The starting design was an antibody Fv modelled against a DUF2922 domain-containing protein from Sporomusaceae. It sat across the target's strands and adjoining loops, with CDR-H2 reaching onto a helix.

Target: MADTNTKTLELVFITEANKEVTVVVKDPKDGVTLAEAQAVMATIIAKNIFSSTSGDLVTAKEAQIRQLAITELT

Starting design: VH: QVQLVQSGAEVKKPGASVKVSCKASGYTFTDYLINWVRQAPGQGLEWMGKIAPINGKTNYAQKVQGRVTMTADTSTSTAYMDLRSLRSDDTAVYYCARHNVKKNRHAMDVWGQGTTVTVSS VL: DIVMTQTPLSLSVTPGQPASISCKSSQSLLDSNGDNYLYWYLQKPGQPPQLLIYKGSNRFSGVPDRFSGSGSGTDFTLKISRVEAEDVGIYYCMQDFDMPFTFGQGTKVEIK

Backbone model:
Amino acid sequence: MADTNTKTLELVFITEANKEVTVVVKDPKDGVTLAEAQAVMATIIAKNIFSSTSGDLVTAKEAQIRQLAITELT
Amino acid sequence: QVQLVQSGAEVKKPGASVKVSCKASGYTFTDYLINWVRQAPGQGLEWMGKIAPINGKTNYAQKVQGRVTMTADTSTSTAYMDLRSLRSDDTAVYYCARHNVKKNRHAMDVWGQGTTVTVSS
Amino acid sequence: DIVMTQTPLSLSVTPGQPASISCKSSQSLLDSNGDNYLYWYLQKPGQPPQLLIYKGSNRFSGVPDRFSGSGSGTDFTLKISRVEAEDVGIYYCMQDFDMPFTFGQGTKVEIK
């Protein structure tokens, strides 16, 4: 069993300038589904509440969990 | 089956307007962008602009800025391109194309059949 | 605007022989992730363009393996290892790195 096990949810969007922007959510709930992540991303895009240096978000590319496990050597 | 079906050919006089439709089927319309590309007779391809159906955000090529309006109707899964103040050099085949950005398949991957617009005096 | 320059503008090829088309962009199409925003399309007579190669070198679904894309940055090549009659048409390179998105002038491929 790992001594440390951290998760982040990465929501990857495409901007109007055709560039990737990643929104990182720390400590997501266990068992987050793709459908749940997609619904959140659709809401973020539809409400147009985020802007970046490359313009507004216009679509979702992907969503992924990044997990880091650190095992201490004894 | 992913498909884009465009409205029929149009013949217009200079100064008129044309509105071309692009009906999407076989995929979730709001998940992808729609680009508009035209091709004058015997010429290459020219990008006119794009729309994000999910929030209506548009970007237009400078050459047509001020004369074009792109819209999307999410209830009918249909994109529209309205080009005003038509000139003879607007005579072209107009295409809509789906812009896929999912899972590293970034491309304009599905195209409509094209709509011929003829502007003649 | 990013200018896309194709050479040659016309090719006449004996069936079964290779063909090669060059596309040069006025700016690098390589992003910080190592992706080239360069695409190849074939427009057969009387048809809309169809995607062959995306992001420089990836064959689109259903495209025969005789088509291959290579290059990076500003210099790109489409190769057809053995040209067939169905490959006749106009080939375009395209970039979606910066707006306005732009196409090369086209390369007409014919069978002689």

Binder residues carry the prefix H: (heavy) or L: (light), target residues have no prefix, and numbering is sequential along each chain. Every structure and binding outcome here was computed rather than measured.

At the outset, H:L33 and H:A52 lay against V58, H:I54 against the helix, and H:V101 against I14 and T59. H:K50, H:K57 and H:N59 gathered around E16, while CDR-L3 made polar contacts with N18 and K19. Each candidate was built from the best design so far, the incumbent, and compared with it.

Basically, H:N59->R pushed predicted binding far downward. The asparagine in CDR-H2 had hydrogen-bonded to E16, and with arginine the binder could not be placed reliably. Although a positive charge might seem to suit a glutamate, the longer side chain probably fitted poorly beside H:K50 and H:K57. The starting design stayed.

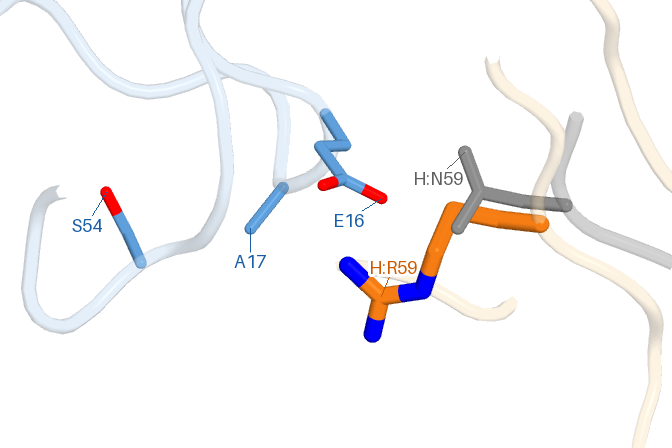
H:N59->R near E16, A17 and S54, with the old side chain in gray, the new one in orange and target residues in blue. The close-ups each come from a single predicted structure, whose polar contacts are dashed; the discussion ignores those that don't recur across predictions.

With L:Y37->T, the binder's modelled hold on the target tightened. The CDR-L1 tyrosine had only grazed N18, and threonine made no lasting contact. Elsewhere, hydrogen bonds formed from H:K102 to T59 and from L:N33 to E20, H:H106 lost its bond to N18, and L:K55 no longer sat near the like-charged K61. The benefit therefore seemed indirect. This candidate became the incumbent.

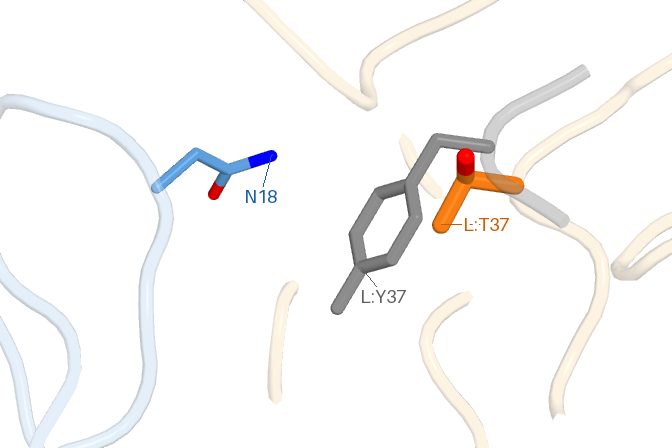
L:Y37->T beside target N18.

Consider H:I54->L with H:K102->N, a pair that worsened predicted binding. Leucine kept A42 and I45 on the helix but lost A46. In CDR-H3, lysine had hydrogen-bonded to T59 and the A60 backbone, whereas the shorter asparagine merely brushed K61. Either loss may have outweighed the contacts gained elsewhere, and neither change was kept.

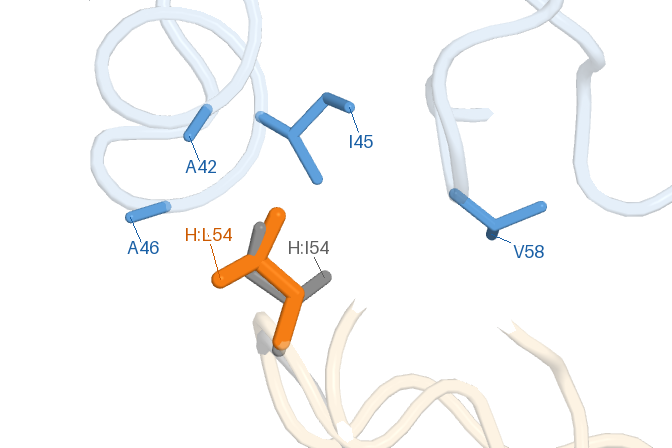
H:I54->L with target A42, I45, A46 and V58.

H:L33->P sent expected binding steeply downward. This CDR-H1 leucine had rested on V58 and T59, and the candidate had no dependable placement. Proline offers less nonpolar reach and restricts the backbone, so it may have both uncovered that patch and distorted the loop. The incumbent stood.

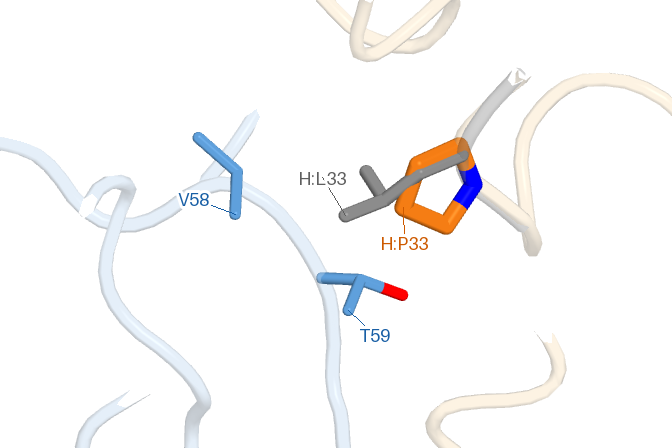
H:L33->P laid onto the incumbent's pose, near V58 and T59.

With H:L33->R, H:K57->R and H:V101->T, the computed hold loosened greatly, and the complex became uncertain. The first change put a charge where leucine had covered V58 and T59. The second kept the charge but reshaped a side chain that had salt-bridged E16 and D56, and the third brought a hydroxyl to the nonpolar contact with I14. Their effects could not be separated, and all were dropped.

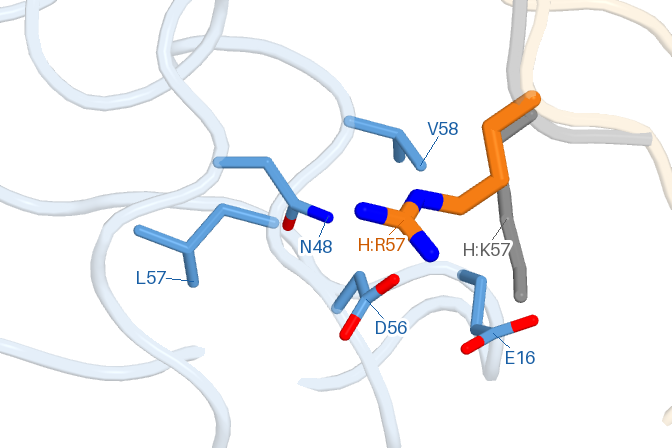
H:K57->R overlaid on the incumbent's pose, among E16, N48, D56, L57 and V58.

Consider H:A52->M, L:N33->L and L:D96->G, which together made predicted binding much worse. No trustworthy arrangement emerged. Methionine may have been too large for alanine's place against V58, leucine could not repeat the asparagine's hydrogen bond to E20, and glycine removed a side chain that had bonded to N18. None went forward.

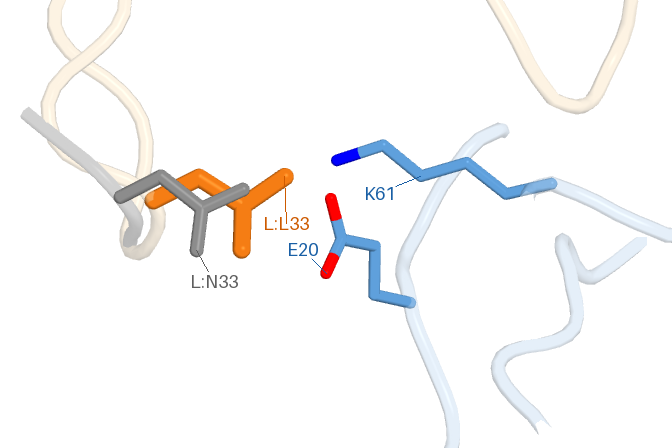
L:N33->L laid onto the incumbent's pose, near E20 and K61.

Basically, L:F101->L moved modelled binding downward. The CDR-L3 ring had lain against N18, and leucine kept no steady contact, which suggested that the larger, flat side chain was needed to reach it. L:M99 settled against A17 and N18, but H:K57 let go of E16 and H:K102 lost its bond to T59. Phenylalanine was retained.

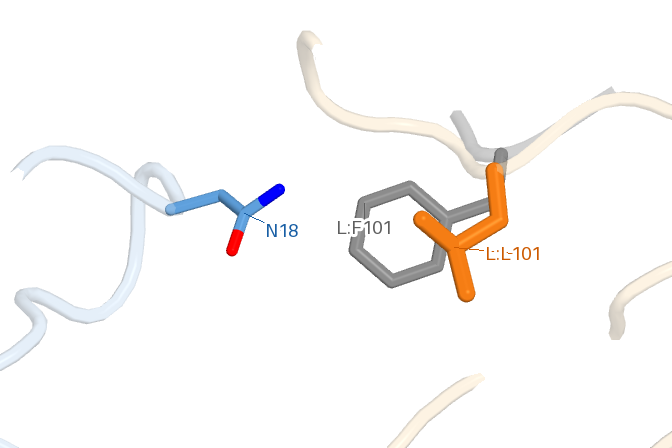
L:F101->L beside target N18.

With H:I54->Q and H:K102->T, the predicted hold became far looser, leaving the binder's position unresolved. Glutamine brought a polar amide to the nonpolar patch of A42, I45 and A46, and threonine was probably too short for lysine's bonds to T59 and the A60 backbone. Either could have been responsible, and both were discarded.

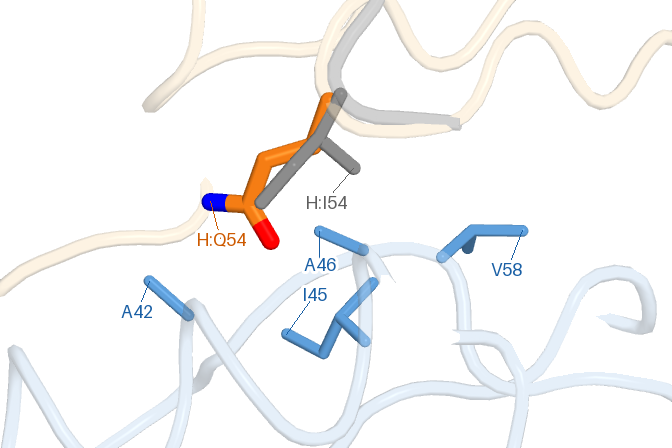
H:I54->Q overlaid on the incumbent's pose, with A42, I45, A46 and V58.

Consider H:A52->T, H:N55->D and L:N33->H, which sharply worsened computed binding and gave no reliable complex. H:N55 had hydrogen-bonded to the backbone of I45 and L57, and aspartate lacks the amide that can donate to backbone carbonyls. Threonine added a branch beside V58, while histidine altered the partner of E20. No single cause was isolated, and the incumbent remained.

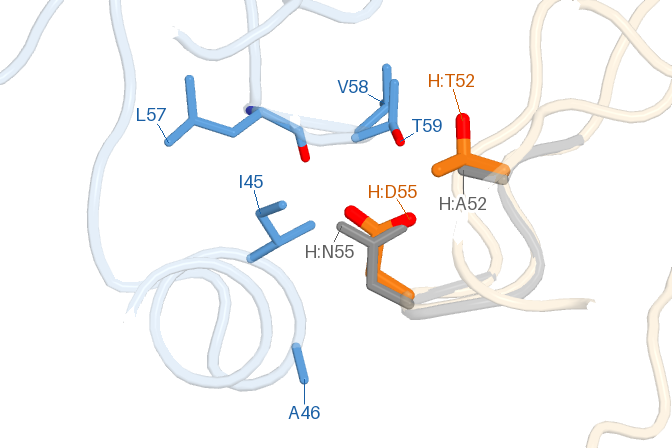
H:N55->D and H:A52->T laid onto the incumbent's pose, near I45, A46, L57, V58 and T59.

Together, H:N55->V, L:D96->S and L:M99->K drove predicted binding far downward. With no credible placement to inspect, the reasons were conjectural. Valine could not make asparagine's bonds to the target backbone, serine may have missed aspartate's bond to N18, and lysine put a charge where methionine had skimmed E16 and A17. The set was dropped.

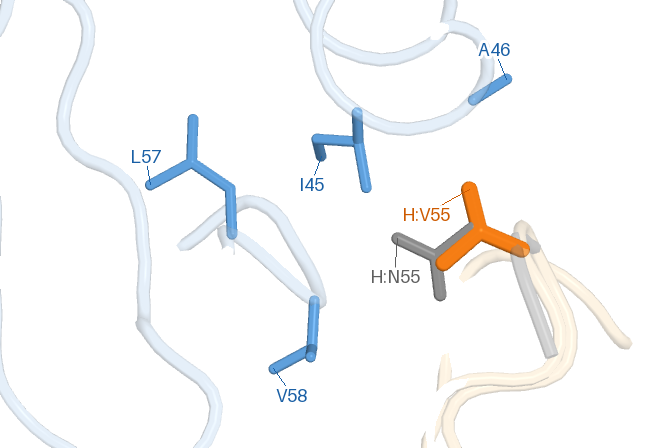
H:N55->V overlaid on the incumbent's pose, near I45, A46, L57 and V58.

With H:K57->L, H:K102->V and L:M99->V, the expected hold weakened severely, and the binder's seating was unclear. Nonpolar side chains could replace neither the salt bridges from H:K57 to E16 and D56 nor the hydrogen bonds from H:K102 to T59 and A60. Valine at L:99 also meant a shorter, branched side chain near A17. The incumbent was unchanged.

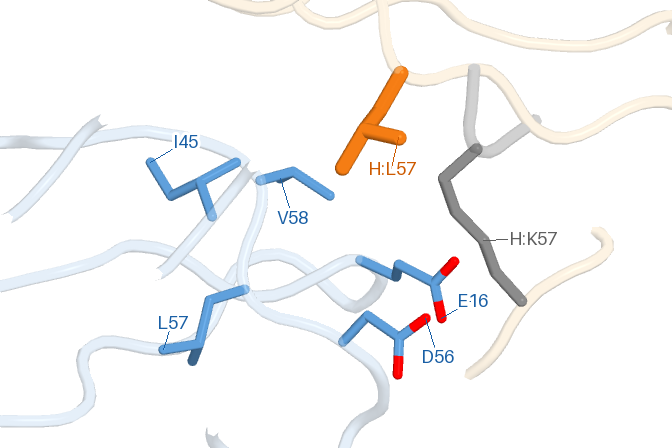
H:K57->L among target E16, I45, D56, L57 and V58.

Consider H:Y32->S with H:K57->Y, which left predicted binding far worse and the complex poorly defined. The CDR-H1 tyrosine had made only glancing contact with T59, whereas the lysine had lain along V58 and paired with E16 and D56. Losing that charge seemed the likelier cause, though H:Y32 may have supported its own loop. Neither change was adopted.

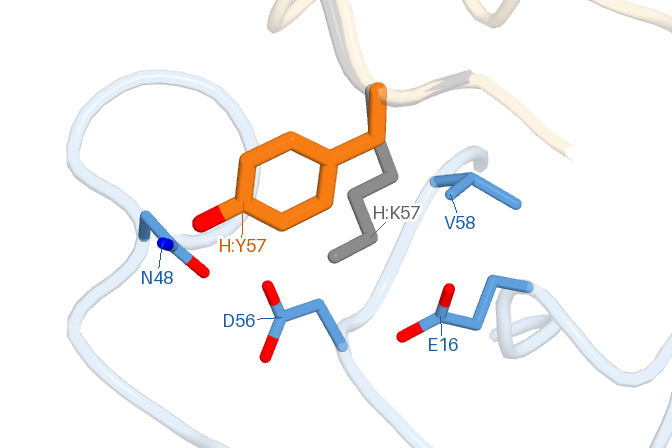
H:K57->Y laid onto the incumbent's pose, near E16, N48, D56 and V58.

Basically, H:K103->I pushed computed binding downward. The CDR-H3 lysine had hovered at the edge of K61 and E62, and isoleucine pressed against E62, while neighbouring H:K102 lost its bond to T59. The added packing may have been unhelpful because it covered a charged residue without offering a polar partner. The candidate was set aside.

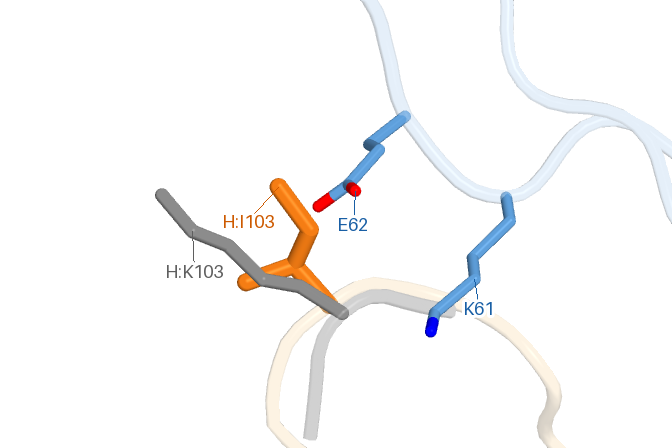
H:K103->I beside target K61 and E62.

With H:H99->Y and L:M99->L, the modelled hold tightened. In CDR-H3, histidine had scarcely reached N18, whereas tyrosine both lay against it and hydrogen-bonded to it. In CDR-L3, leucine turned a marginal contact into packing on A17. These gains apparently outweighed the loss of the H:K57 salt bridge and H:N59 hydrogen bond to E16, and of the H:K102 bond to T59. The pair entered the incumbent, with neither creditable alone.

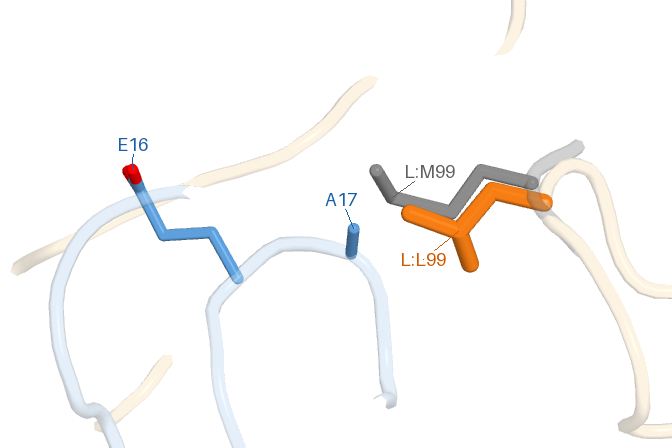
L:M99->L beside target E16 and A17.

Consider H:I54->L, H:K103->D and L:T37->Y, which together improved predicted binding. This time leucine covered A42, I45 and A46, as isoleucine had. Aspartate made no persistent contact, and the restored tyrosine just brushed E20. H:N104 and H:H106 gained hydrogen bonds to K61 and H:N55 settled against I45, while L:N33 lost its bond to E20. Reversing the charge at H:103 may have eased the loop's approach to K61, but that change was not tested alone. All three were kept.

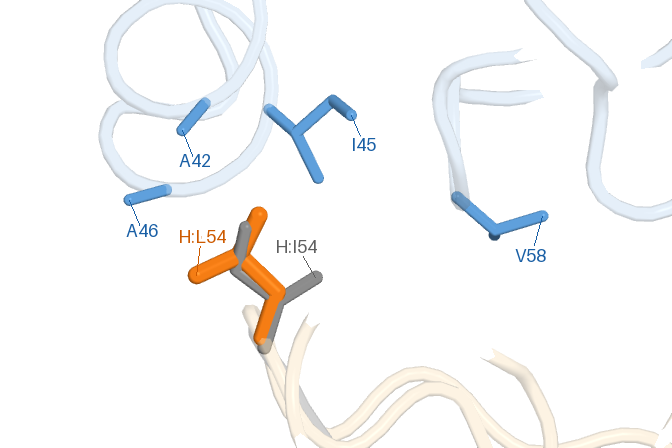
H:I54->L with target A42, I45, A46 and V58.

That candidate was the best overall, differing from the start by H:I54->L, H:H99->Y, H:K103->D and L:M99->L. Its predicted binding was far better than the starting design's, and its interface was modelled with moderate confidence.

Final design: VH: QVQLVQSGAEVKKPGASVKVSCKASGYTFTDYLINWVRQAPGQGLEWMGKIAPLNGKTNYAQKVQGRVTMTADTSTSTAYMDLRSLRSDDTAVYYCARYNVKDNRHAMDVWGQGTTVTVSS VL: DIVMTQTPLSLSVTPGQPASISCKSSQSLLDSNGDNYLYWYLQKPGQPPQLLIYKGSNRFSGVPDRFSGSGSGTDFTLKISRVEAEDVGIYYCMQDFDLPFTFGQGTKVEIK

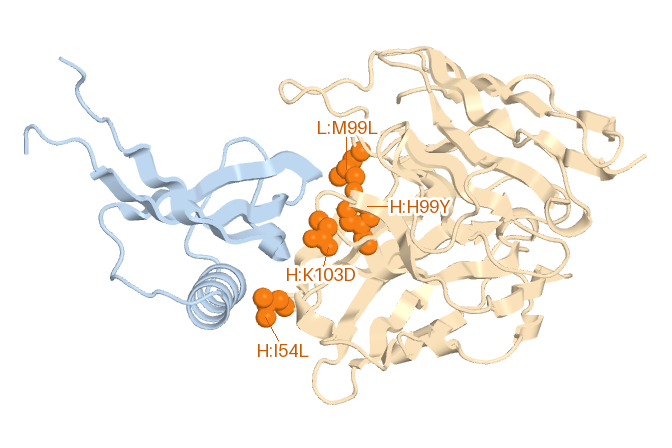
The whole final complex, with the target in pale blue, the binder in pale orange and side chains that differ from the start as orange spheres.

For this target, the predictions favored nonpolar cover over V58 and the helix: leucine at H:33, a small alanine at H:52, and leucine or isoleucine at H:54. Beside these, they favored an H:N55 amide for the target backbone, H:K57 for D56, and asparagine over arginine at H:59. Around A17 and N18, the preferred set was aromatic H:Y99 and L:F101 with nonpolar L:L99, while L:D96 bonded to N18 and L:D98 paired with K19. In CDR-H3, the best model had H:V101 on I14, H:K102 reaching the A60 backbone, and polar H:N104 and H:H106 meeting K61, with aspartate at H:103.

Single changes argued against proline at H:33, arginine at H:59, isoleucine at H:103 and leucine at L:101. The predictions also disfavored bulk at H:52, a polar residue at H:54, and replacement of H:N55, H:K57, H:K102 or L:D96, though that evidence came only from combined changes.